An antibody Fv against a RelE/ParE family toxin

An aspartate sits among leucines on a helix of this target, a type II toxin-antitoxin system RelE/ParE family toxin from an unclassified Zunongwangia. The site also takes in a second helix and the N-terminal strand.

Target: MAFKILITTEAKVDIAEGVEWYEDKSAGLGEKFLQDLDLQLNYISRFPEHFQTRDTGFREIGLDKFPYVIVYVFKSNNVIILAVFNTYQDPTKKP

Starting Fv: VH: EVQLLESGGGLVQPGGSLRLSCAASGLSKVGSLNTWVRQAPGKGLEWVSGIESSSGDTYYADSVKGRFTISRDNSKNTLYLQMNSLRAEDTAVYYCAKAYIAGMGLAYWGQGTLVTVSS VL: DIQMTQSPSSLSASVGDRVTITCRSSQGIGSDLAWYQQKPEKAPQSLIYATRYRFSGVPSRFSGSGSGTDFTLTISNLQPEDFATYYCQQDYDYILTFGGGTKVEIK

In silico complex, binder last:
């Protein structure tokens, strides 16, 4: 079965900012961003350890159609989403 | 766009049972929190039950625990609410509502189905 | 369960007014608060999630603020279609509690 997704306050803000930004660019684009995000969340909920831990101890999965990565940990049978990071941003702002 | 349509409401006597359905159409239905929210005549919104789509974990308001069961059929993209041991205070319009991502608000609402529990 | 206290329960206002509705939680919920609009005999409509972010299609005259336990919905330049009942809802946990509602009526 799949594991529970828990999203931190910081990650929720990241998602909300992304949705707002894309919806500003074109009506409906925010929803497409959410669809891509949802697909990746569903994948890591089933296969949380597919992606190796980085030097930070965190794992990452990229979105298919948007330049973002989901930064997460798998702990106590929960997938904890720490950030949803725009890959065009300064990488030092990533957790 | 996601469209939600409830069905299964009606008139039932106290102690009876009903099963509500919520069919989803349009976009993807994955990675969400699926809920039932009810509204008694002239009253406010009351959350009833939810199911987290990834884990399948279920949650219930205290007022319905042990009597109501939420479930989902992913192959049919349909949410269910089995309501047993119905009481007069369960009389309400029942809405299905869906968060696109859990914790980011209920983005999609159905139009509601009326359940009346009366002798 | 997290209790949500909404005030006022009703208010009267004129078109063009600025209206403020408050919502208080019984414990800290961070920014995990949403607002919904409901017109008589209609399903609720989603307004705001995560305290301040508008759902798609929601006019900019709707704004949200707050954190922790105290939250505010503000409607600037009230329009005829804004006369409705407004509900807050916490989604900090999976037990999604609603406030009691605020009915906004034409003066």
């Amino acid at each position: 079965m799949a594991f529970k997704i828990l999203i931190t306050t910081e990650a929720k803000v990241d998602i909300a900012e992304g949705v707002e930004w894309y919806e500003d660019k074109s009506a409906g684009l925010g929803e497409k961003f959410l669809q891509d995000l949802d697909l990746q969340l569903n994948y890591i909920s089933r296969f949380p350890e597919h992606f190796q831990t980085r030097d930070t101890g965190f794992r990452e999965i990229g979105l298919d159609k948007f330049p973002y990565v989901i930064v997460y940990v798998f702990k106590s049978n929960n997938v904890i989403i720490l950030a949803v990071f725009n890959t065009y941003q300064d990488p030092t702002k990533k957790p | 766009e996601v469209q939600l349509l409830e069905s299964g409401g009606g008139l039932v006597q106290p102690g009876g049972s009903l099963r509500l359905s919520c069919a989803a159409s349009g976009l993807s239905k994955v990675g969400s929190l699926n809920t039932w929210v009810r509204q008694a005549p002239g009253k406010g919104l009351e959350w009833v039950s939810g199911i987290e789509s990834s884990s399948g974990d279920t949650y219930y308001a205290d007022s319905v625990k042990g009597r109501f069961t939420i479930s989902r059929d992913n192959s049919k993209n349909t949410l269910y609410l089995q309501m047993n041991s119905l009481r007069a205070e369960d009389t309400a319009v029942y809405y299905c509502a869906k968060a696109y991502i859990a914790g980011m608000g209920l983005a999609y609402w159905g139009q509601g189905t009326l359940v009346t529990v009366s002798s | 369960d997290i209790q949500m206290t909404q005030s006022p329960s009703s208010l009267s206002a004129s078109v063009g007014d600025r209206v403020t509705i408050t919502c208080r939680s019984s414990q800290g919920i961070g920014s995990d608060l949403a607002w919904y609009q409901q017109k008589p005999e209609k399903a609720p409509q989603s307004l705001i999630y995560a305290t301040r972010y508008r759902f798609s299609g929601v006019p900019s005259r709707f704004s949200g603020s707050g954190s922790g336990t105290d939250f505010t919905l503000t409607i600037s330049n009230l329009q005829p279609e804004d006369f409705a009942t407004y509900y807050c809802q916490q989604d900090y946990d999976y037990i999604l509690t609603f406030g009691g509602g605020t009915k906004v009526e034409i003066k």

All structures and outcomes here were computed, and none was tested by experiment. Numbering is sequential along each chain, and residues not marked VH or VL belong to the target. Each mutant was compared with the parent sequence, the best design up to that point.

The first mutant combined VH S55A and VL Y94R. Both old residues lay against Lys4, and the tyrosine also hydrogen-bonded to the Ile5 backbone. The pair was predicted to be harmless and was not kept. Alanine still met Lys4 while arginine only grazed Ile5, suggesting that the tyrosine's contacts were dispensable.

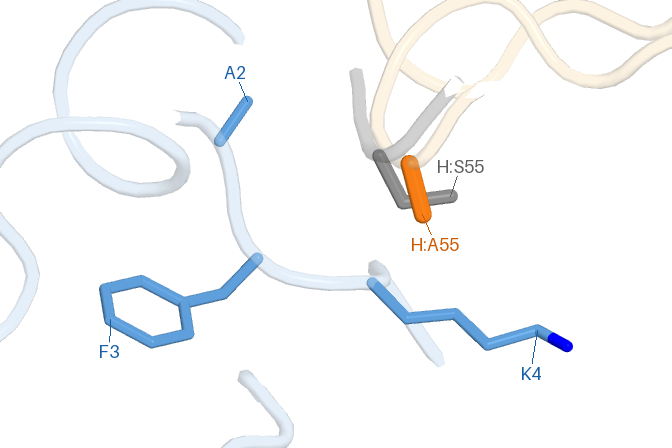
VH S55A near Ala2, Phe3 and Lys4, with the old side chain gray, the new one orange and target residues blue. Throughout, dashed lines are the polar contacts of just the one model drawn; only those that persist from model to model count as bonds in the text.

VH A102M, VL Y49I and VL S56R replaced residues that respectively brushed Ile7, rested on Ala16 and hydrogen-bonded to Glu23. Predicted binding was essentially unchanged. Methionine made only glancing contact, isoleucine still covered Ala16, and arginine leaned on Glu23 without forming a salt bridge.

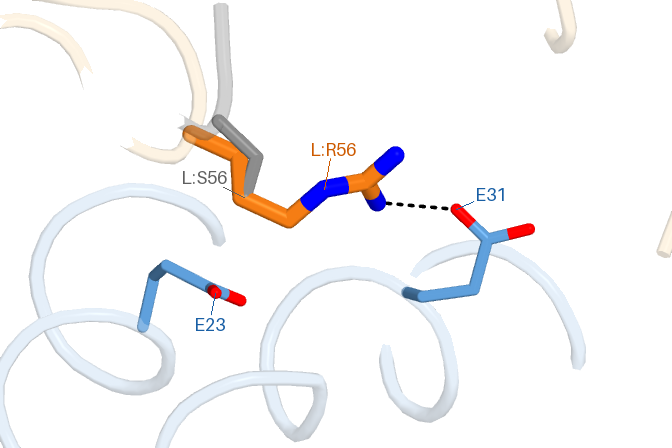
VL S56R with Glu23 and Glu31.

Next came VH S28A, VH S54L and VL Y49P. VH Ser28 had no stable partner, VH Ser54 bonded to the Phe3 backbone, and VL Tyr49 covered Ala16. The calculation strongly disfavored this mutant and could not place it reliably. Proline may have distorted the framework, though the replacements were not separated.

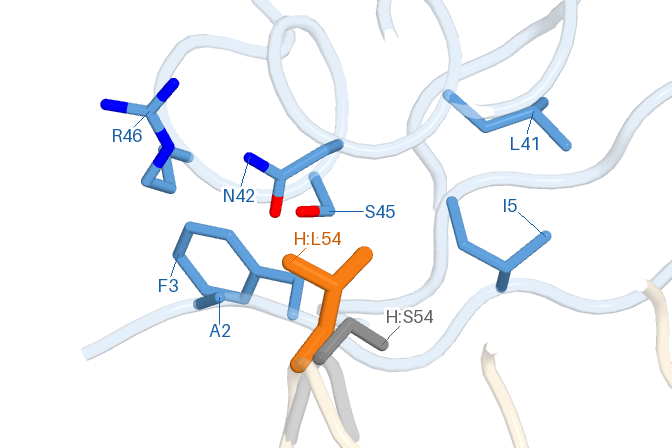
VH S54L, overlaid on the parent's pose, near Phe3, Ile5 and Ser45.

VH Y108L and VL Y53T removed a tyrosine hydrogen-bonded to Glu31 and another that lay across Ala16 and Glu17, bonding to the latter. The modelled interface deteriorated sharply, leaving no trustworthy binding mode. Probably the shorter side chains could not reach these glutamates.

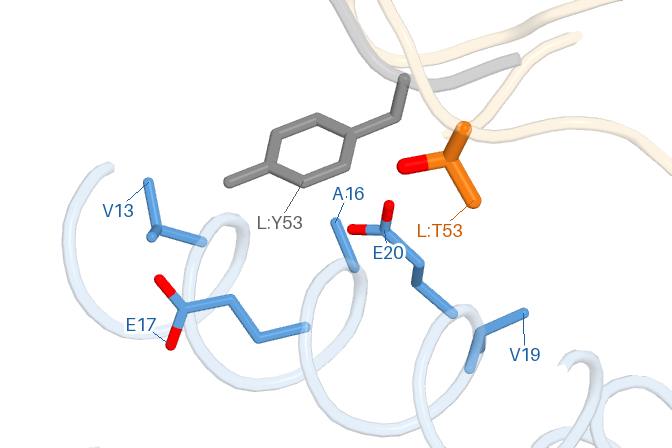
VL Y53T with Ala16, Glu17 and Glu20.

In VH I101Y with VL Y53R and VL D91Y, the isoleucine had touched Leu37 and Leu41, the tyrosine Ala16 and Glu17, and the aspartate only the edge of Lys12. Predicted binding was far weaker, with the pose uncertain. Crowding by the new rings or loss of VL Tyr53 could explain it.

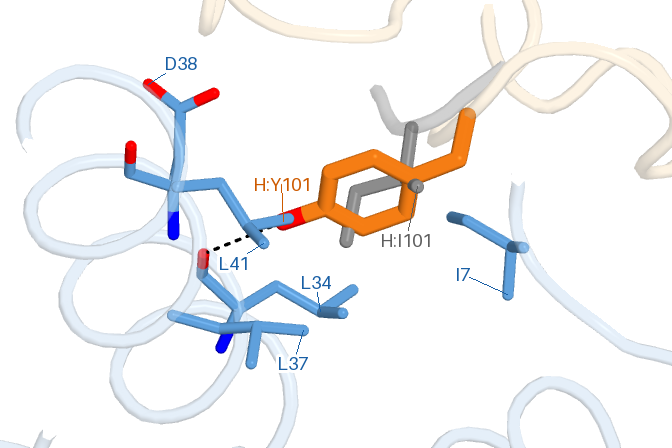
VH I101Y with Leu37, Asp38 and Leu41.

VH S28D and G103I changed a serine without a steady contact and a glycine that skimmed Lys12. The modelled interface improved, and this became the parent sequence. The Fv shifted, VH Ile103 settled on Leu34, and VH Ile101 gained a backbone hydrogen bond to Asp38. Since VH Asp28 found no partner, the added hydrophobic contact seemed the likelier cause.

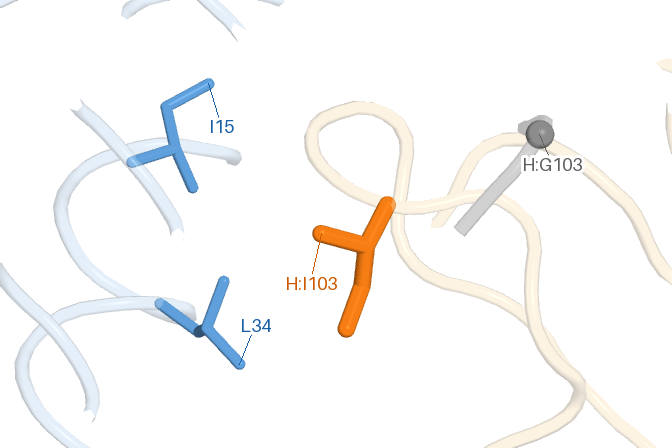
VH G103I with Ile15 and Leu34, the old binder overlaid on the new pose.

VH I101L, VH I103K and VL Y94F followed. VH Ile101 had contacted Ile5, Asp38, Leu41 and Asn42, VH Ile103 sat on Leu34, and VL Tyr94 now had no steady partner. The set was predicted to be harmful. In a shifted pose, phenylalanine reached Lys4 and Leu6, but lysine left Leu34 for Ile7 and the backbone bonds from VH 101 and 102 to Asp38 disappeared. A charge probably suited that greasy patch poorly.

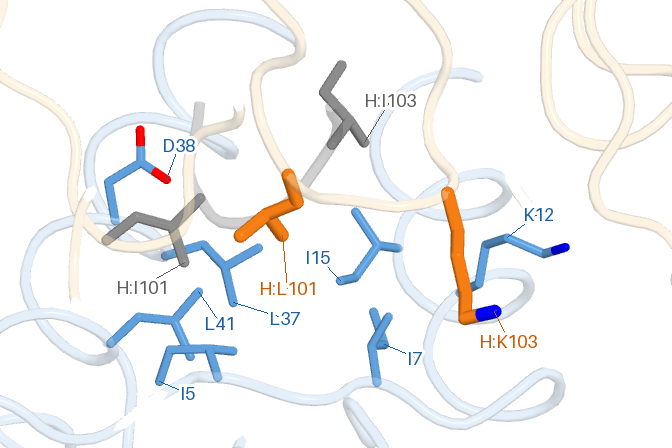
VH I101L and I103K with Ile7, Asp38 and Leu41.

Another mutant joined VH I101L to VH Y100H and VL D32S. Besides that isoleucine, it replaced a tyrosine lying along Leu34, Gln35 and Asp38 and an aspartate salt-bridged to Lys12. The calculation showed no clear preference. Leucine kept the Asp38 backbone bond, and histidine bonded to Glu31 and Asp38, perhaps offsetting the lost salt bridge.

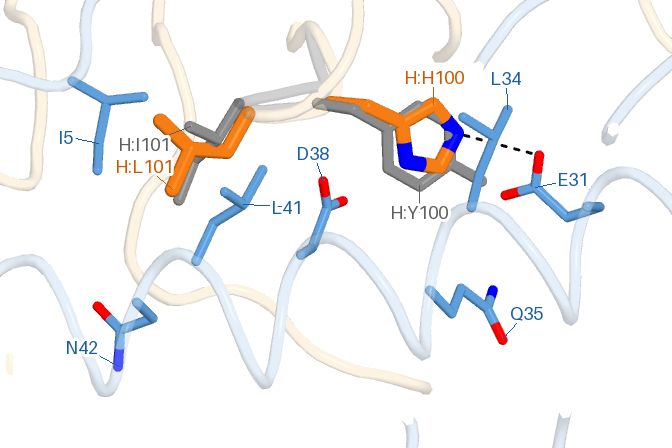
VH I101L and Y100H with Glu31, Leu34 and Asp38.

VH G31V and VL G30K replaced glycines, the first just reaching Asp38 and the second without a stable contact. Predicted binding was stronger, and both were carried forward. As the pose moved, valine nestled against Ile5, Leu41 and Asn42 and bonded to Asp38 through its backbone, while lysine met Thr9 and paired with Glu10. Either could have outweighed the loss of the VH Ile101 backbone bond.

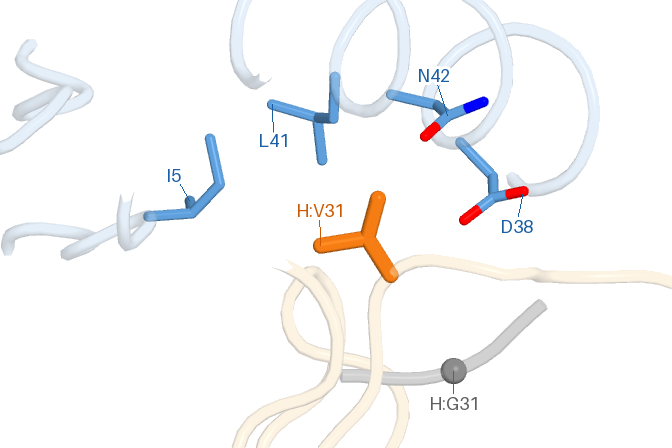
VH G31V with Ile5, Asp38, Leu41 and Asn42, the old binder overlaid on the new pose.

VH S53G, VH S54I and VL S31I exchanged serines. The first had no steady contact, the second brushed Ser45 and the N-terminus, and the third grazed Thr9 and Val13. The calculation favored this mutant, making it the parent sequence. VH Ile54 rested on Ser45 and VL Ile31 on Thr9, and another shift restored the VH Ile101 bond to Asp38. Fuller packing at the rim may have helped, although the contacts recently made by VH Val31 and VL Lys30 faded.

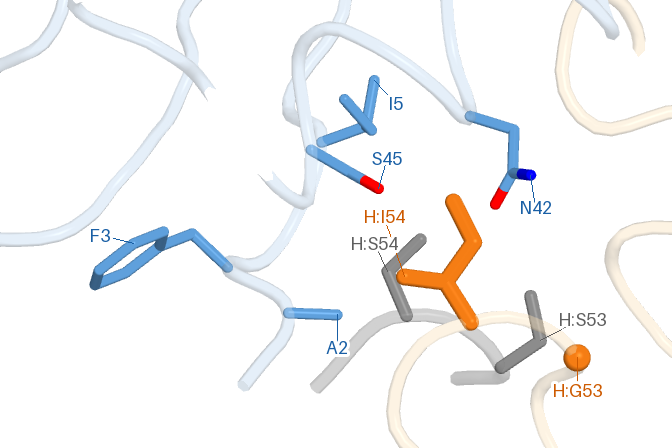
VH S54I and S53G with Phe3, Asn42 and Ser45.

VH I101L and A102S altered neighbors whose backbones both bonded to Asp38, with the isoleucine also on Leu41 and the alanine on Ile15 and Leu37. Predicted binding held about level. Both new residues made only light contact, but the Fv moved and VH Lys29 engaged Glu31, Leu34 and Gln35, possibly compensating.

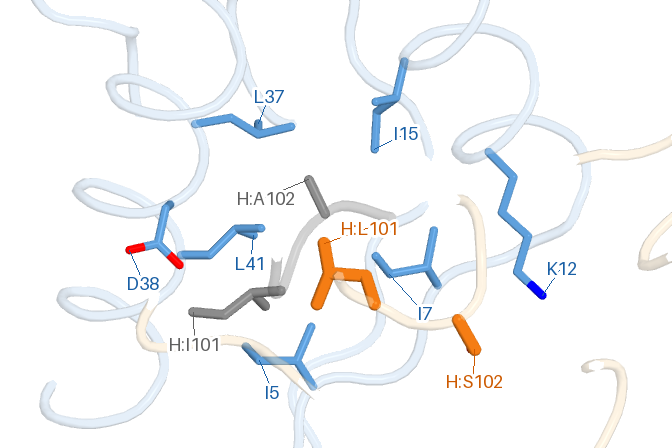
VH I101L and A102S with Ile15, Leu37, Asp38 and Leu41.

VH Y100R and I101E put charges where tyrosine had covered Leu34, Gln35 and Asp38 and isoleucine had met Asp38 and Leu41. Together they were predicted to be harmless. Arginine formed salt bridges with Glu31 and Asp38, which may have balanced the glutamate's weak contact.

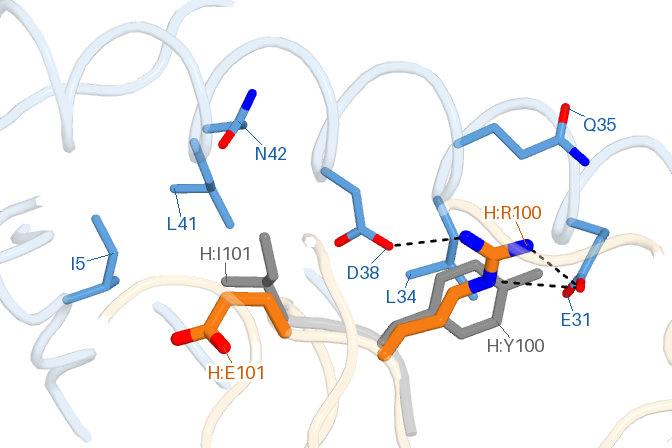
VH Y100R and I101E with Glu31, Asp38 and Leu41.

VH V30T and Y100S replaced a valine at the fringe of Gln35 and Asp38 and the same tyrosine. The modelled interface neither improved nor deteriorated appreciably. Serine hardly reached Leu34, but in an altered pose threonine bonded to Asp38 and Asn42 and VH Lys29 paired with Glu31, apparently making up the difference.

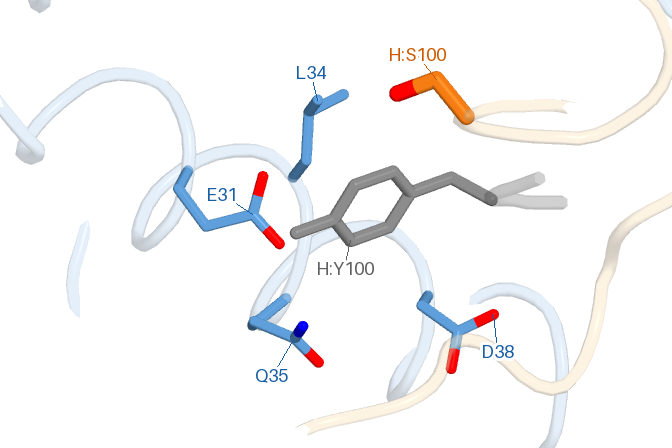
VH Y100S with Leu34, Gln35 and Asp38.

VL K30E and R52L took away a lysine now only brushing Thr9 and an arginine salt-bridged to Glu17. Predicted binding was weaker. Glutamate stayed marginal, leucine found no partner, and VL Tyr53 also let go of Glu17. Losing hold of that carboxylate was the likely cost.

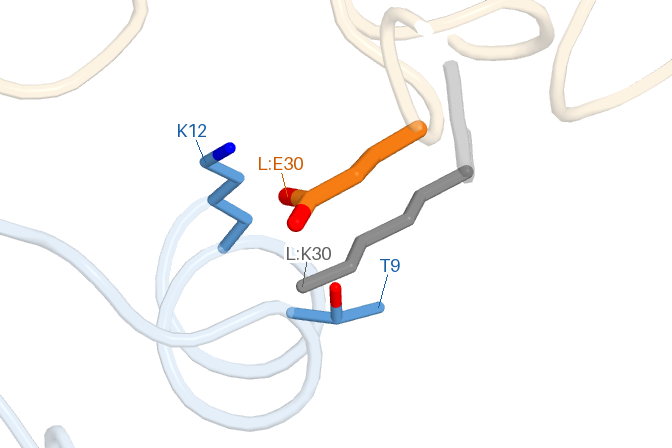
VL K30E with Thr9 and Lys12.

VH V30G and VL Y49F trimmed the valine near Gln35 and Asp38 and removed the hydroxyl from the ring on Ala16. The calculation disfavored the pair. Glycine only skimmed Asn42, and phenylalanine added contact with Val19, but VL Arg52 and Tyr53 lost their bonds to Glu17, again implicating that residue.

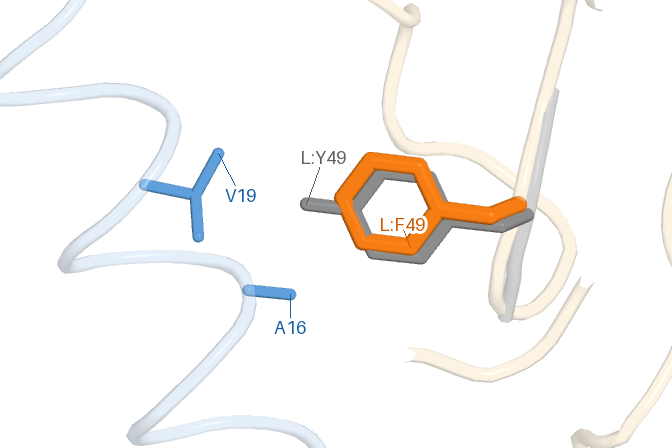
VL Y49F with Ala16 and Val19.

VL I31N and D32N replaced the isoleucine on Thr9 and the aspartate paired with Lys12. They were predicted to be very harmful. VL Asn31 made little contact, VL Asn32 kept only a hydrogen bond to Lys12, and VH Ile101 lost Asp38 and Leu41. Serine had been tolerated at VL 32 in an earlier parent, so lost charge alone seemed an incomplete explanation.

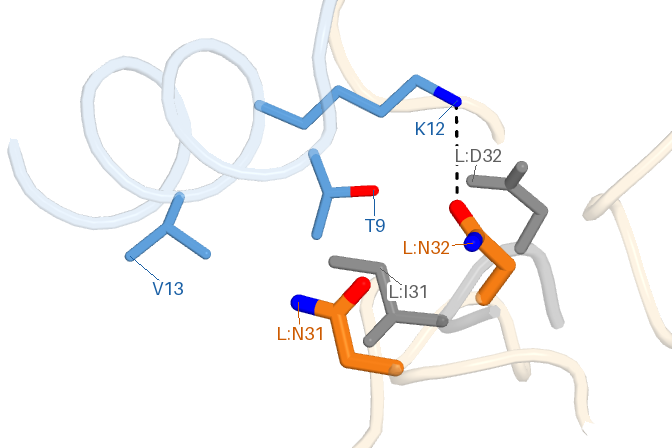
VL I31N and D32N with Thr9, Lys12 and Val13.

VH Y100M and VL Y53N exchanged the tyrosine along Leu34, Gln35 and Asp38 and the one on Ala16 and Glu17. The modelled interface deteriorated greatly. Methionine retained only Leu34 and asparagine only Ala16. Since VH 100 had accepted varied side chains, VL Tyr53 was the likelier loss.

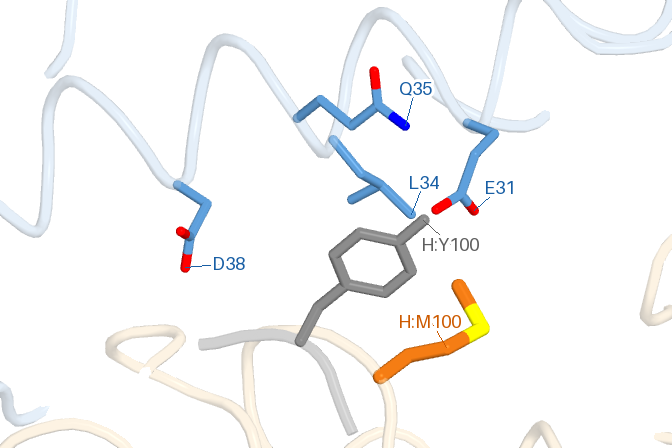
VH Y100M with Leu34, Gln35 and Asp38.

The best design carried VH S28D, G31V, S53G, S54I and G103I with VL G30K and S31I. Its interface was confidently modelled, and its predicted binding was far stronger than at the start.

Best design: VH: EVQLLESGGGLVQPGGSLRLSCAASGLDKVVSLNTWVRQAPGKGLEWVSGIEGISGDTYYADSVKGRFTISRDNSKNTLYLQMNSLRAEDTAVYYCAKAYIAIMGLAYWGQGTLVTVSS VL: DIQMTQSPSSLSASVGDRVTITCRSSQGIKIDLAWYQQKPEKAPQSLIYATRYRFSGVPSRFSGSGSGTDFTLTISNLQPEDFATYYCQQDYDYILTFGGGTKVEIK

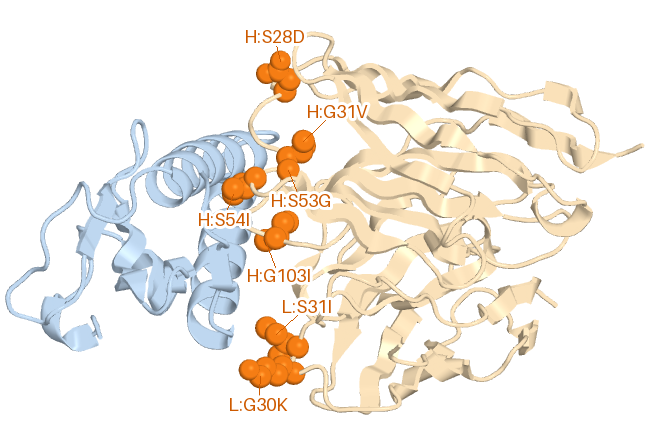
The final complex, target pale blue and binder pale orange, with side chains differing from the start as orange spheres.

For this target, the predictions favor a firm hold on both helices, though no replacement was tested alone. On one side, they favor tyrosine at VL 53 and arginine at VL 52 bonding to Glu17, a hydrophobic residue at VL 49 over Ala16, and isoleucine and aspartate at VL 31 and 32 against Thr9 and Lys12. On the other, they favor aliphatic residues at VH 101 to 103 covering Ile15, Leu34, Leu37 and Leu41, with the backbone bonding to Asp38 and isoleucine at VH 54 reaching Ser45. VH 100 was more forgiving, accepting histidine, arginine or serine when other polar contacts formed. The calculations argue against replacing VL Tyr53 or otherwise loosening Glu17, against paired asparagines at VL 31 and 32, and more tentatively against lysine at VH 103, tyrosine at VH 101 or proline at VL 49.